Changing a minibinder against a Bacillaceae glycosyltransferase 28 domain

The starting design is an 80-residue, four-helix minibinder that lies across helices and loops of a glycosyltransferase 28 domain-containing protein from Bacillaceae. All structures and binding outcomes here are computed, not measured.

Target: MIFVSLGTQRFRFDRLIHKLDNLCELGVVREKVIVQSGGYHYKVSSENFVFKDFLSIEEMQKFIQSSEVTILHGGTGSIITCLKGKKKPIVVPRLKKYGEHIDDHQQEIAQLFNSKELIEVVNDMEELNERINSVRNVVFTDSLPFDNGVEITNDIREYLHSIGENM

Starting binder: QLFDFIIDRGLSRRESVELARRLKEYAAERLKNGKFDDPILELLAVIDEFMEARGGDDEEFDEAYRRLIRAIREIMRRAQ

Predicted starting complex, target first:
Amino acid sequence: MIFVSLGTQRFRFDRLIHKLDNLCELGVVREKVIVQSGGYHYKVSSENFVFKDFLSIEEMQKFIQSSEVTILHGGTGSIITCLKGKKKPIVVPRLKKYGEHIDDHQQEIAQLFNSKELIEVVNDMEELNERINSVRNVVFTDSLPFDNGVEITNDIREYLHSIGENM
Amino acid sequence: QLFDFIIDRGLSRRESVELARRLKEYAAERLKNGKFDDPILELLAVIDEFMEARGGDDEEFDEAYRRLIRAIREIMRRAQ
């Protein structure tokens, strides 16, 4: 199955859902598509779709684990949850020009994770099918760069103090 | 400490957005030059949620602000 998380944004993400529905209607995507929709209703033609309004972290991790393909909006929290689940997601950042967010900060975050080869970024929906097929054939090994970071915590703390002194 | 005093009195909306922007720049620079460490990633995730709440109502913004401040306090508590 394919798991999709749109996050809980105040904006619809029709661009992604309509493209996936199209791929399902063409028979190119045949899997069940489970969508965490953030409370919006989406009209789809395909019977492949199952919509969930909101998921707990545990439920999200369960769907990530059982998915062959995970597709996320560009929310940092969603990306981290997927990576801790040992899956390399496809990330479709929400873009201001499509009315999907107030700015393009999701694209900035996606590029940062992409520069470390932790995600697959898709901005153009015409690339989505190729990216889905590419991910189906790849085994994602545990190469997560997460450290407990005791030294970095001290550096962050010192930076926070310097900001406080200058505010 | 001065930062603790500022946090206790509360930040204006403008001040809190500026704080988040500076922390985002810091987190992004650390991630470019290093590993994806959990404290930096947690900070960035909370900052992203706060920045997204700017477009929400007052309740949504206040909740995101509280989460941001709680994350900052936890970082300051963990380190010596």
């Amino acid at each position: 199955m394919i798991f999709v998380s749109l996050g809980t944004q105040r904006f619809r993400f029709d661009r992604l859902i309509h493209k996936l529905d199209n791929l399902c209607e063409l028979g190119v995507v045949r899997e069940k598509v489970i969508v965490q929709s953030g409370g919006y209703h989406y009209k789809v033609s395909s019977e492949n779709f199952v919509f969930k309004d909101f998921l707990s972290i545990e439920e999200m991790q369960k769907f990530i684990q059982s998915s062959e393909v995970t597709i996320l909006h560009g929310g940092t929290g969603s990306i981290i949850t997927c990576l801790k689940g040992k899956k390399k997601p496809i990330v479709v950042p929400r873009l201001k020009k499509y009315g999907e967010h107030i700015d393009d900060h999701q694209q900035e975050i996606a590029q940062l994770f992409n520069s470390k080869e932790l995600i697959e970024v898709v901005n153009d929906m015409e690339e989505l099918n190729e990216r889905i097929n590419s991910v189906r054939n790849v085994v994602f090994t545990d190469s997560l760069p997460f450290d407990n970071g005791v030294e970095i915590t001290n550096d962050i703390r010192e930076y926070l103090h310097s900001i406080g002194e200058n505010m | 400490q001065l930062f603790d005093f500022i946090i206790d009195r509360g930040l204006s909306r403008r001040e809190s957005v500026e704080l988040a922007r500076r922390l985002k720049e810091y987190a992004a620079e650390r991630l470019k030059n290093g590993k994806f460490d959990d404290p930096i990633l947690e900070l960035l995730a909370v900052i992203d949620e706060f920045m997204e709440a700017r477009g929400g109502d007052d309740e949504e913004f206040d909740e995101a602000y509280r989460r941001l401040i709680r994350a900052i306090r936890e970082i300051m508590r963990r380190a010596q």

Binder Phe3, Leu23, Tyr26 and Ile72 cover the target helix carrying Ile156, Tyr159 and Leu160. Binder Phe36 and Leu41 sit around target Phe113, while binder Asp48, Glu52 and Arg54 face a polar patch including target Thr76, His101 and Asp103. Each mutant is made from the template, meaning the best design so far.

Ala27Val + Lys35Gly + Ile40Leu + Ala79Pro is a predicted improvement on the start and becomes the template. In helix 3, Leu40 covers target Ile152 and Ile156 as isoleucine did. Val27 and Gly35 make no steady contact, and Pro79 loses most of alanine's packing. Binder Lys24 and Asp48 gain hydrogen bonds to target His105, so the benefit may be indirect.

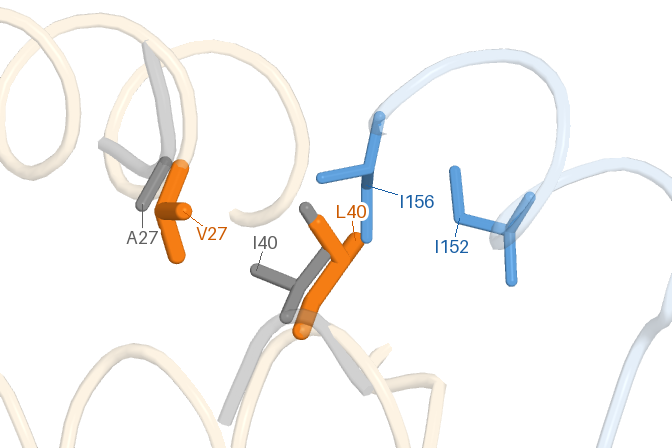
Ile40Leu and Ala27Val with target Ile152 and Ile156, old side chains in gray, new ones in orange and target residues in blue. The close-ups each come from a single predicted structure, whose polar contacts are dashed; the text goes by what most predictions agree on, which may be fewer bonds.

With Ser16Leu + Gly56Ser, predicted binding goes down. Position 16 in helix 2 stays off the interface, and loop position 56 only grazes target Arg10 either way. Binder Lys24 loses its hold on target His105, though the changed residues' own contacts don't explain why.

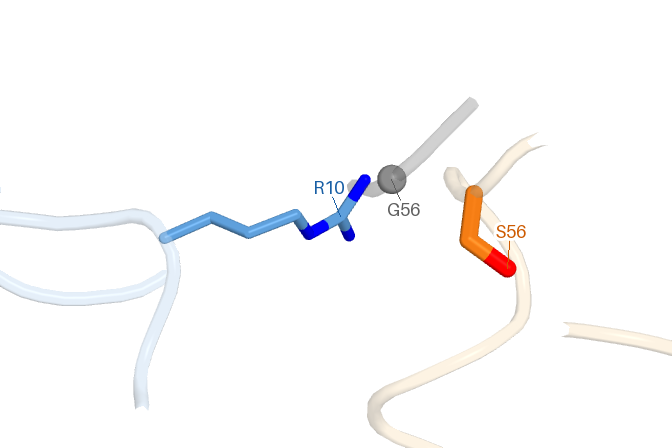
Gly56Ser beside target Arg10.

Should the binder carry Lys24Phe + Ala28Leu, its affinity is expected to rise. Phe24 trades lysine's hydrogen bond and salt bridge for packing against target His105, Glu108 and Ile109, while Leu28 rests on target Leu112, which alanine hardly reached. Larger nonpolar side chains on helix 2 probably bury this surface better. Both changes are kept.

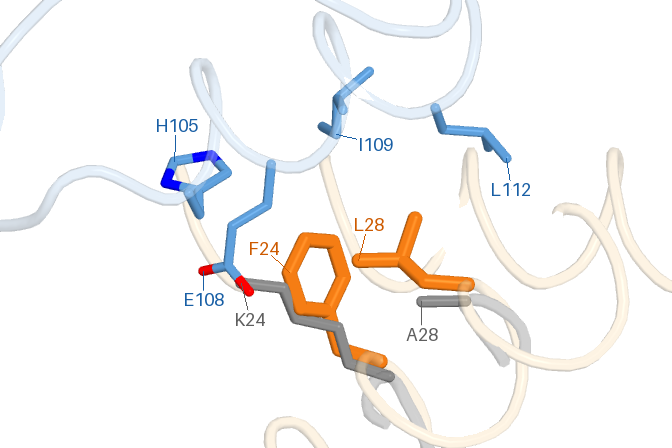
Lys24Phe and Ala28Leu with target His105, Glu108, Ile109 and Leu112.

The binder is modified through Phe3Trp + Phe24His + Arg30His + Gly56Asn, and its predicted affinity falls. Trp3 extends its packing to target Ile163 and Met167, and Asn56 meets target Arg10. However, His24 only skims the surface phenylalanine covered, and His30 loses the salt bridge to target Asp155. Those losses may outweigh the added contact.

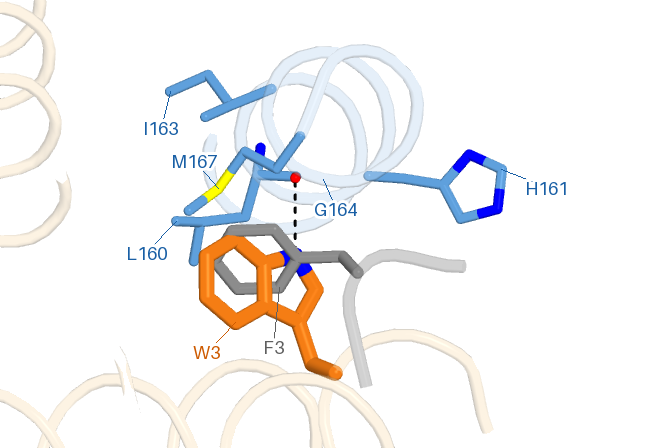
Phe3Trp near target Leu160, Ile163, Gly164 and Met167, with the old binder laid onto the new pose.

For Phe3Ile + Leu11Ala + Tyr26Gln + Leu44Tyr, the prediction is a large setback. Ile3 lets go of target Leu160, Ala11 of target Met167 and Gln26 of target Ile156, thinning the hydrophobic cover. Tyr44 reaches target Ile109 while binder Phe24 loses it, which may mean the rings compete for space.

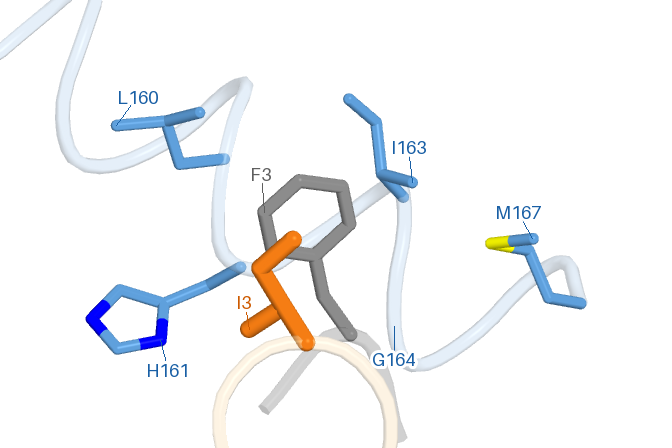
Phe3Ile with target Leu160, Ile163, Gly164 and Met167.

Ile6Glu + Leu31Val + Glu52Asp + Met76Leu shows essentially no predicted change from the template, which stays. Glu6 gives up packing on target Gly164 and Met167, and Leu76 loses target Arg157. Val31 keeps leucine's contacts, and Asp52 hydrogen bonds to target His101 and His105 in place of Gln106. Gains and losses may cancel.

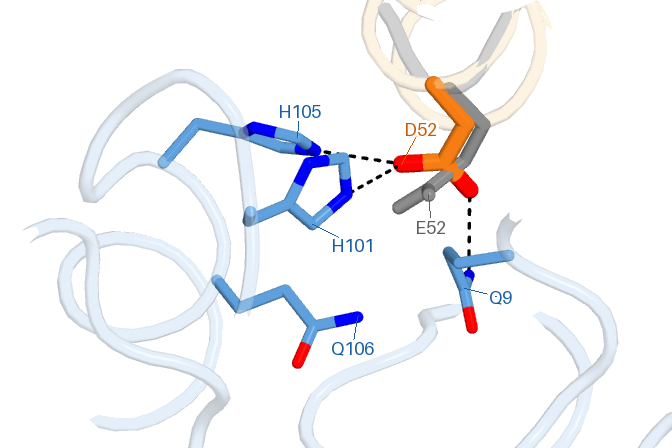
Glu52Asp among target Gln9, His101, His105 and Gln106.

What happens with Leu2Val + Arg21Met + Arg54Asn + Asp57Val is that modelled binding goes down. Asn54 loses the salt bridge to target Asp103, and Val57 the one to target Arg10, so weaker charge pairing is a plausible cause. Packing also loosens between Val2 and target Gly164, and between Asn54 and target Ile102. Met21 makes no steady contact.

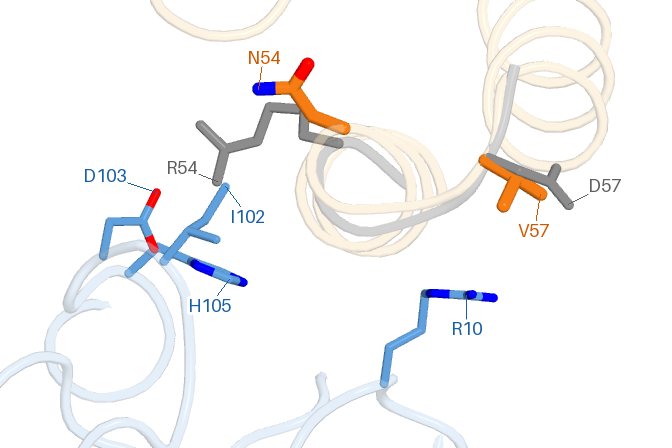
Arg54Asn and Asp57Val with target Arg10, Ile102, Asp103 and His105.

Should the binder carry Tyr26Phe + Leu31Phe + Leu43Gln, its predicted affinity falls sharply. No reliable bound structure emerges, so only the old contacts offer clues. Tyr26 hydrogen bonded to the backbone of target Asp155, Leu31 lay against target Leu112, and Leu43 only brushed target Ile156. A polar residue at 43 might disturb the binder's own fold.

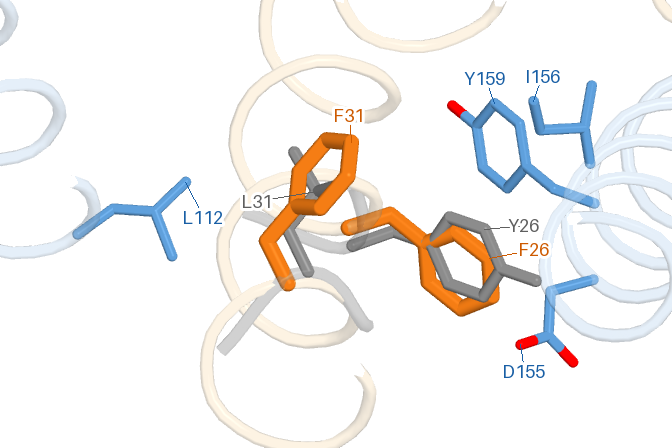
Tyr26Phe and Leu31Phe with target Leu112, Asp155, Ile156 and Tyr159.

The binder is altered through Tyr26Gln + Met51Leu, and its computed affinity holds steady, leaving the template in place. Gln26 keeps target Tyr159 but loses Ile156 and the bond to Asp155. Leu51 sits on target His105 as methionine did. The ring at 26 seems less important than its contacts suggest.

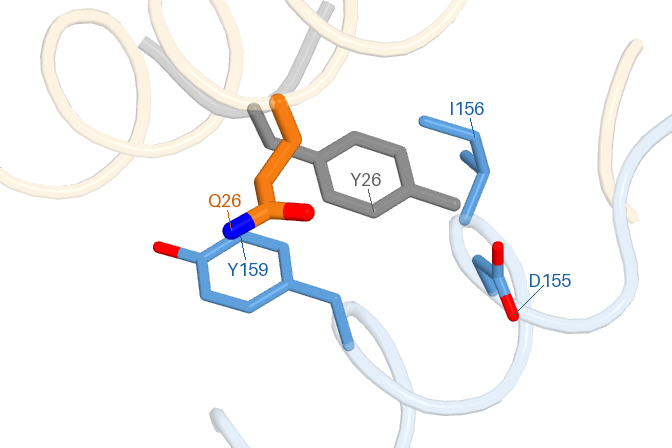
Tyr26Gln with target Asp155, Ile156 and Tyr159.

For Ala45Glu + Glu52Asp + Gly56Ser, the prediction is an improvement, and all three join the template. In helix 3, Glu45 touches target Gly77 where alanine touched Thr76, and the shorter Asp52 again hydrogen bonds to target Gln9, His101 and His105. Ser56 still only grazes target Arg10, while binder Phe36 gains a backbone hydrogen bond to target Pro145. Asp52 and Ser56 each appeared earlier in mutants that brought no gain, so Glu45 or the combination may be responsible.

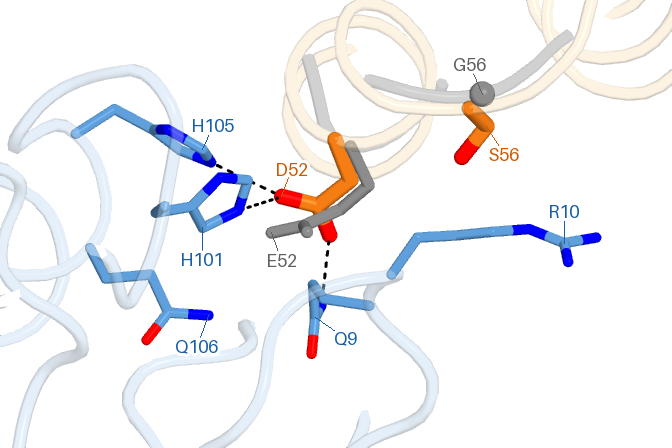
Glu52Asp and Gly56Ser with target Gln9, Arg10, His101, His105 and Gln106.

Tyr26Gln + Ile72Met is predicted to be level with the template and is not kept. Gln26 again retains only target Tyr159, and Met72 in helix 4 takes over isoleucine's contact with target Leu160. This suggests that the earlier steep drop involving Tyr26Gln owed more to its companion changes.

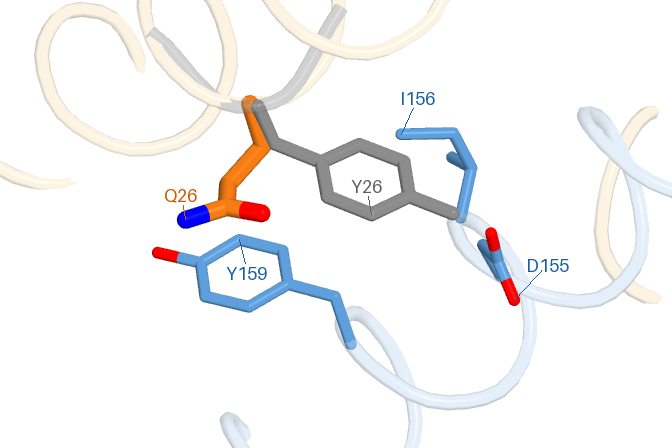
Tyr26Gln beside target Asp155, Ile156 and Tyr159.

With Phe3Ile + Lys32Ala + Gly55Glu, predicted binding goes far down. Ile3 keeps target Leu160 but not Gly164, Ala32 packs against target Lys116 without the former backbone hydrogen bond, and Glu55 finds no partner. The binder shifts, pulling its Leu23 off target Leu160 and its Phe24 off target His105. Both mutants containing Phe3Ile fare badly, hinting that helix 1 needs the ring, though neither isolates it.

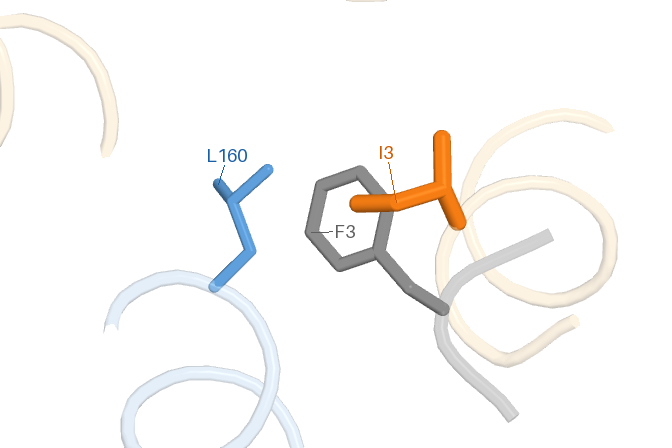
Phe3Ile at target Leu160, with the old binder laid onto the new pose.

Should the binder carry Lys32Gly + Phe36Met + Asp52Ser + Ile75Val, its affinity is expected to plunge. The loop residue Phe36 nestled among target Leu112, Phe113, Leu118, Leu144 and Pro145, whereas Met36, in a shifted pose, reaches only target Phe146. A flexible chain probably fills that hydrophobic site less well than a ring. Ser52 and Gly32 also lose their predecessors' hydrogen bonds, and Val75 loses target Leu160, so the blame may be shared.

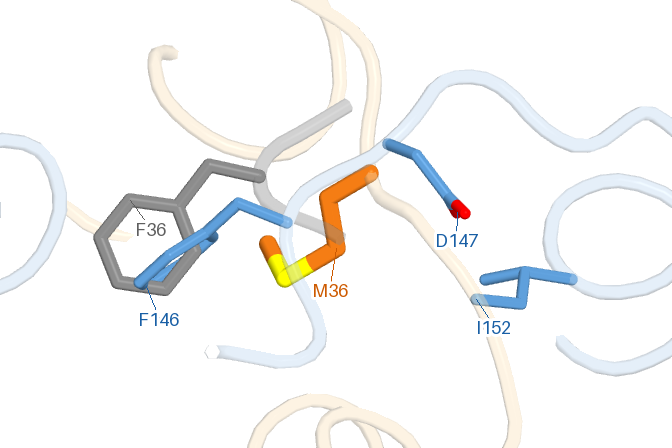
Phe36Met with target Phe146, Asp147 and Ile152, the old binder laid onto the new pose.

The binder is modified through Leu31Tyr + Leu41Gln + Glu60Pro, and its modelled affinity falls. The pose moves, with the bulkier Tyr31 leaving target Leu112 for Leu83 and Leu118. Gln41 exchanges packing on target Phe146 for a hydrogen bond to Lys84, and Pro60 drops the salt bridge to target Arg10. The new contacts apparently fail to repay the old ones.

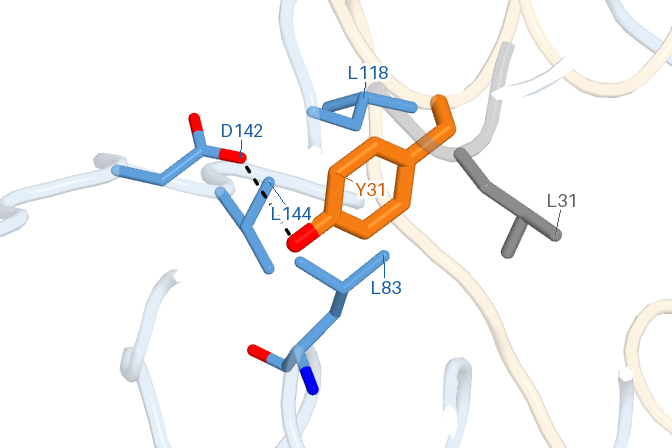
Leu31Tyr with target Leu83, Leu118, Asp142 and Leu144, the old binder laid onto the new pose.

For Leu23His + Leu41Ser, the computed result is a major setback. His23 still lies against target Tyr159 and Leu160 and adds Ile163, while Ser41 keeps target Ile80 but loses Phe146, and the binder slides. Both changes put polar groups on hydrophobic surfaces, which is probably costly even where contact survives.

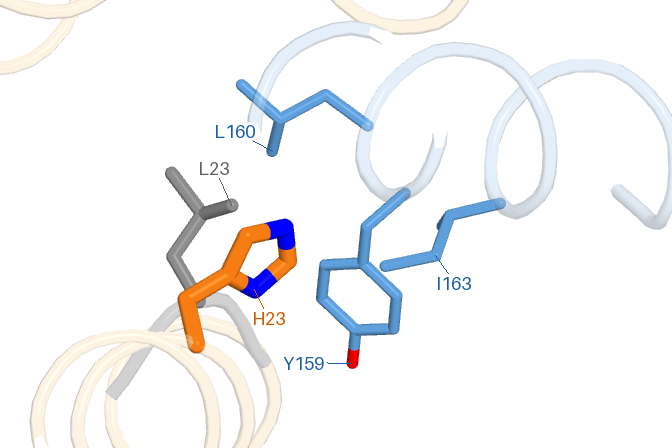
Leu23His with target Tyr159, Leu160 and Ile163.

Arg21Gln + Gly55Pro makes no appreciable predicted difference, so the template stands. Gln21 gives up a salt bridge to target Glu108, and binder Asp57 loses its own to target Arg10. Pro55 adds packing against target Phe11 and Ile102 that glycine could hardly supply, perhaps compensating.

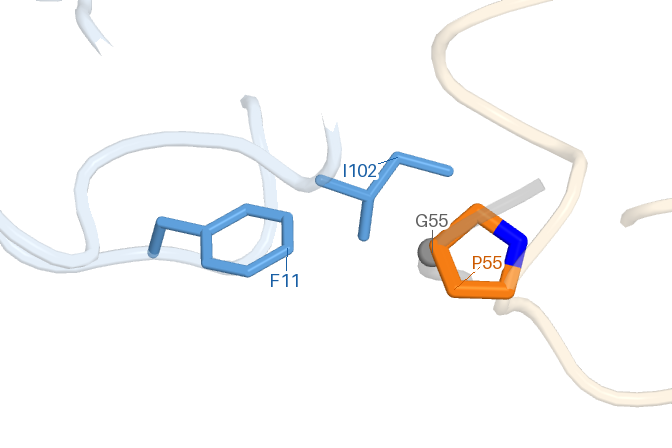
Gly55Pro with target Phe11 and Ile102.

With Arg30Ala + Met51Leu + Arg54Gln, predicted binding stays put, as does the template. Ala30 loses the salt bridge to target Asp155, which therefore looks dispensable, and Leu51 stays on target His105. Gln54 keeps target Ile102 and replaces the salt bridge to Asp103 with a hydrogen bond. The shorter asparagine held neither well, so reach may matter more than charge here.

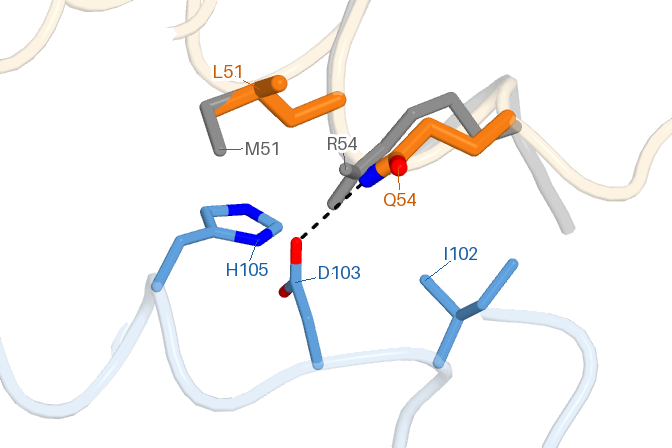
Arg54Gln and Met51Leu with target Ile102, Asp103 and His105.

Should the binder carry Leu23Tyr + Lys32Leu + Gly55Phe + Ser56Gln, its predicted affinity drops steeply. The binder cannot be placed reliably, so the new contacts are unknown. Leu23 sat against target Tyr159 and Leu160, where tyrosine may be too large. Lys32 made a backbone hydrogen bond to target Lys116, while positions 55 and 56 were peripheral.

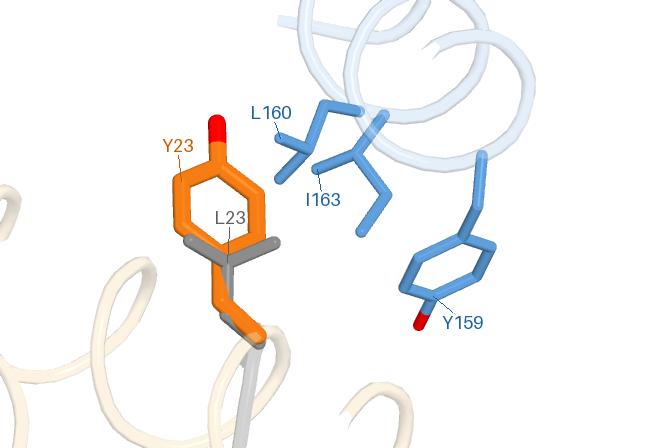
Leu23Tyr with target Tyr159, Leu160 and Ile163.

The best design overall carries Lys24Phe + Ala27Val + Ala28Leu + Lys35Gly + Ile40Leu + Ala45Glu + Glu52Asp + Gly56Ser + Ala79Pro. It is predicted to bind far better than the start, with a confidently modelled interface.

Final binder: QLFDFIIDRGLSRRESVELARRLFEYVLERLKNGGFDDPLLELLEVIDEFMDARGSDDEEFDEAYRRLIRAIREIMRRPQ

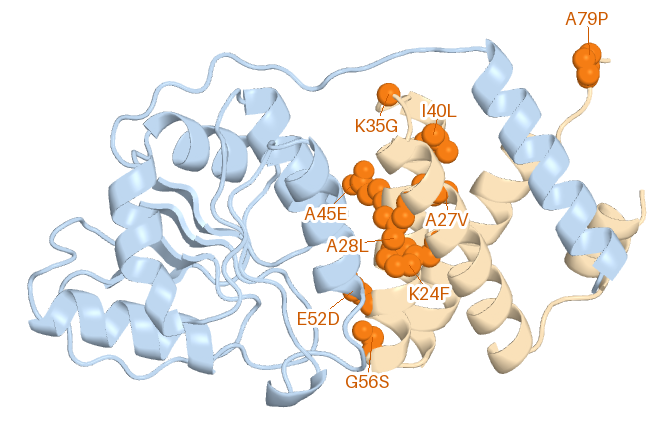
The final complex, with the target pale blue, the binder pale orange and side chains that differ from the start as orange spheres.

The predictions favor a binder that covers this target's hydrophobic surfaces with well-fitted nonpolar side chains. That means binder Phe3 and Leu23 on target Leu160, binder Phe24 and Leu28 along the target helix from His105 to Leu112, binder Phe36 beside target Phe113 and Leu118, and binder Leu41 on target Ile80 and Phe146. At the polar patch, they favor hydrogen bond acceptors at binder positions 48 and 52, a long polar side chain at 54, and acidic residues near target Arg10. Binder positions 26, 30, 51 and 72 tolerate some substitution.

Because the changes always came in groups, each preference is an inference. With that limit, the predictions argue against polar residues at binder positions 23 and 41, aromatic bulk at 23 and 31, and replacing phenylalanine at 3, 24 or 36.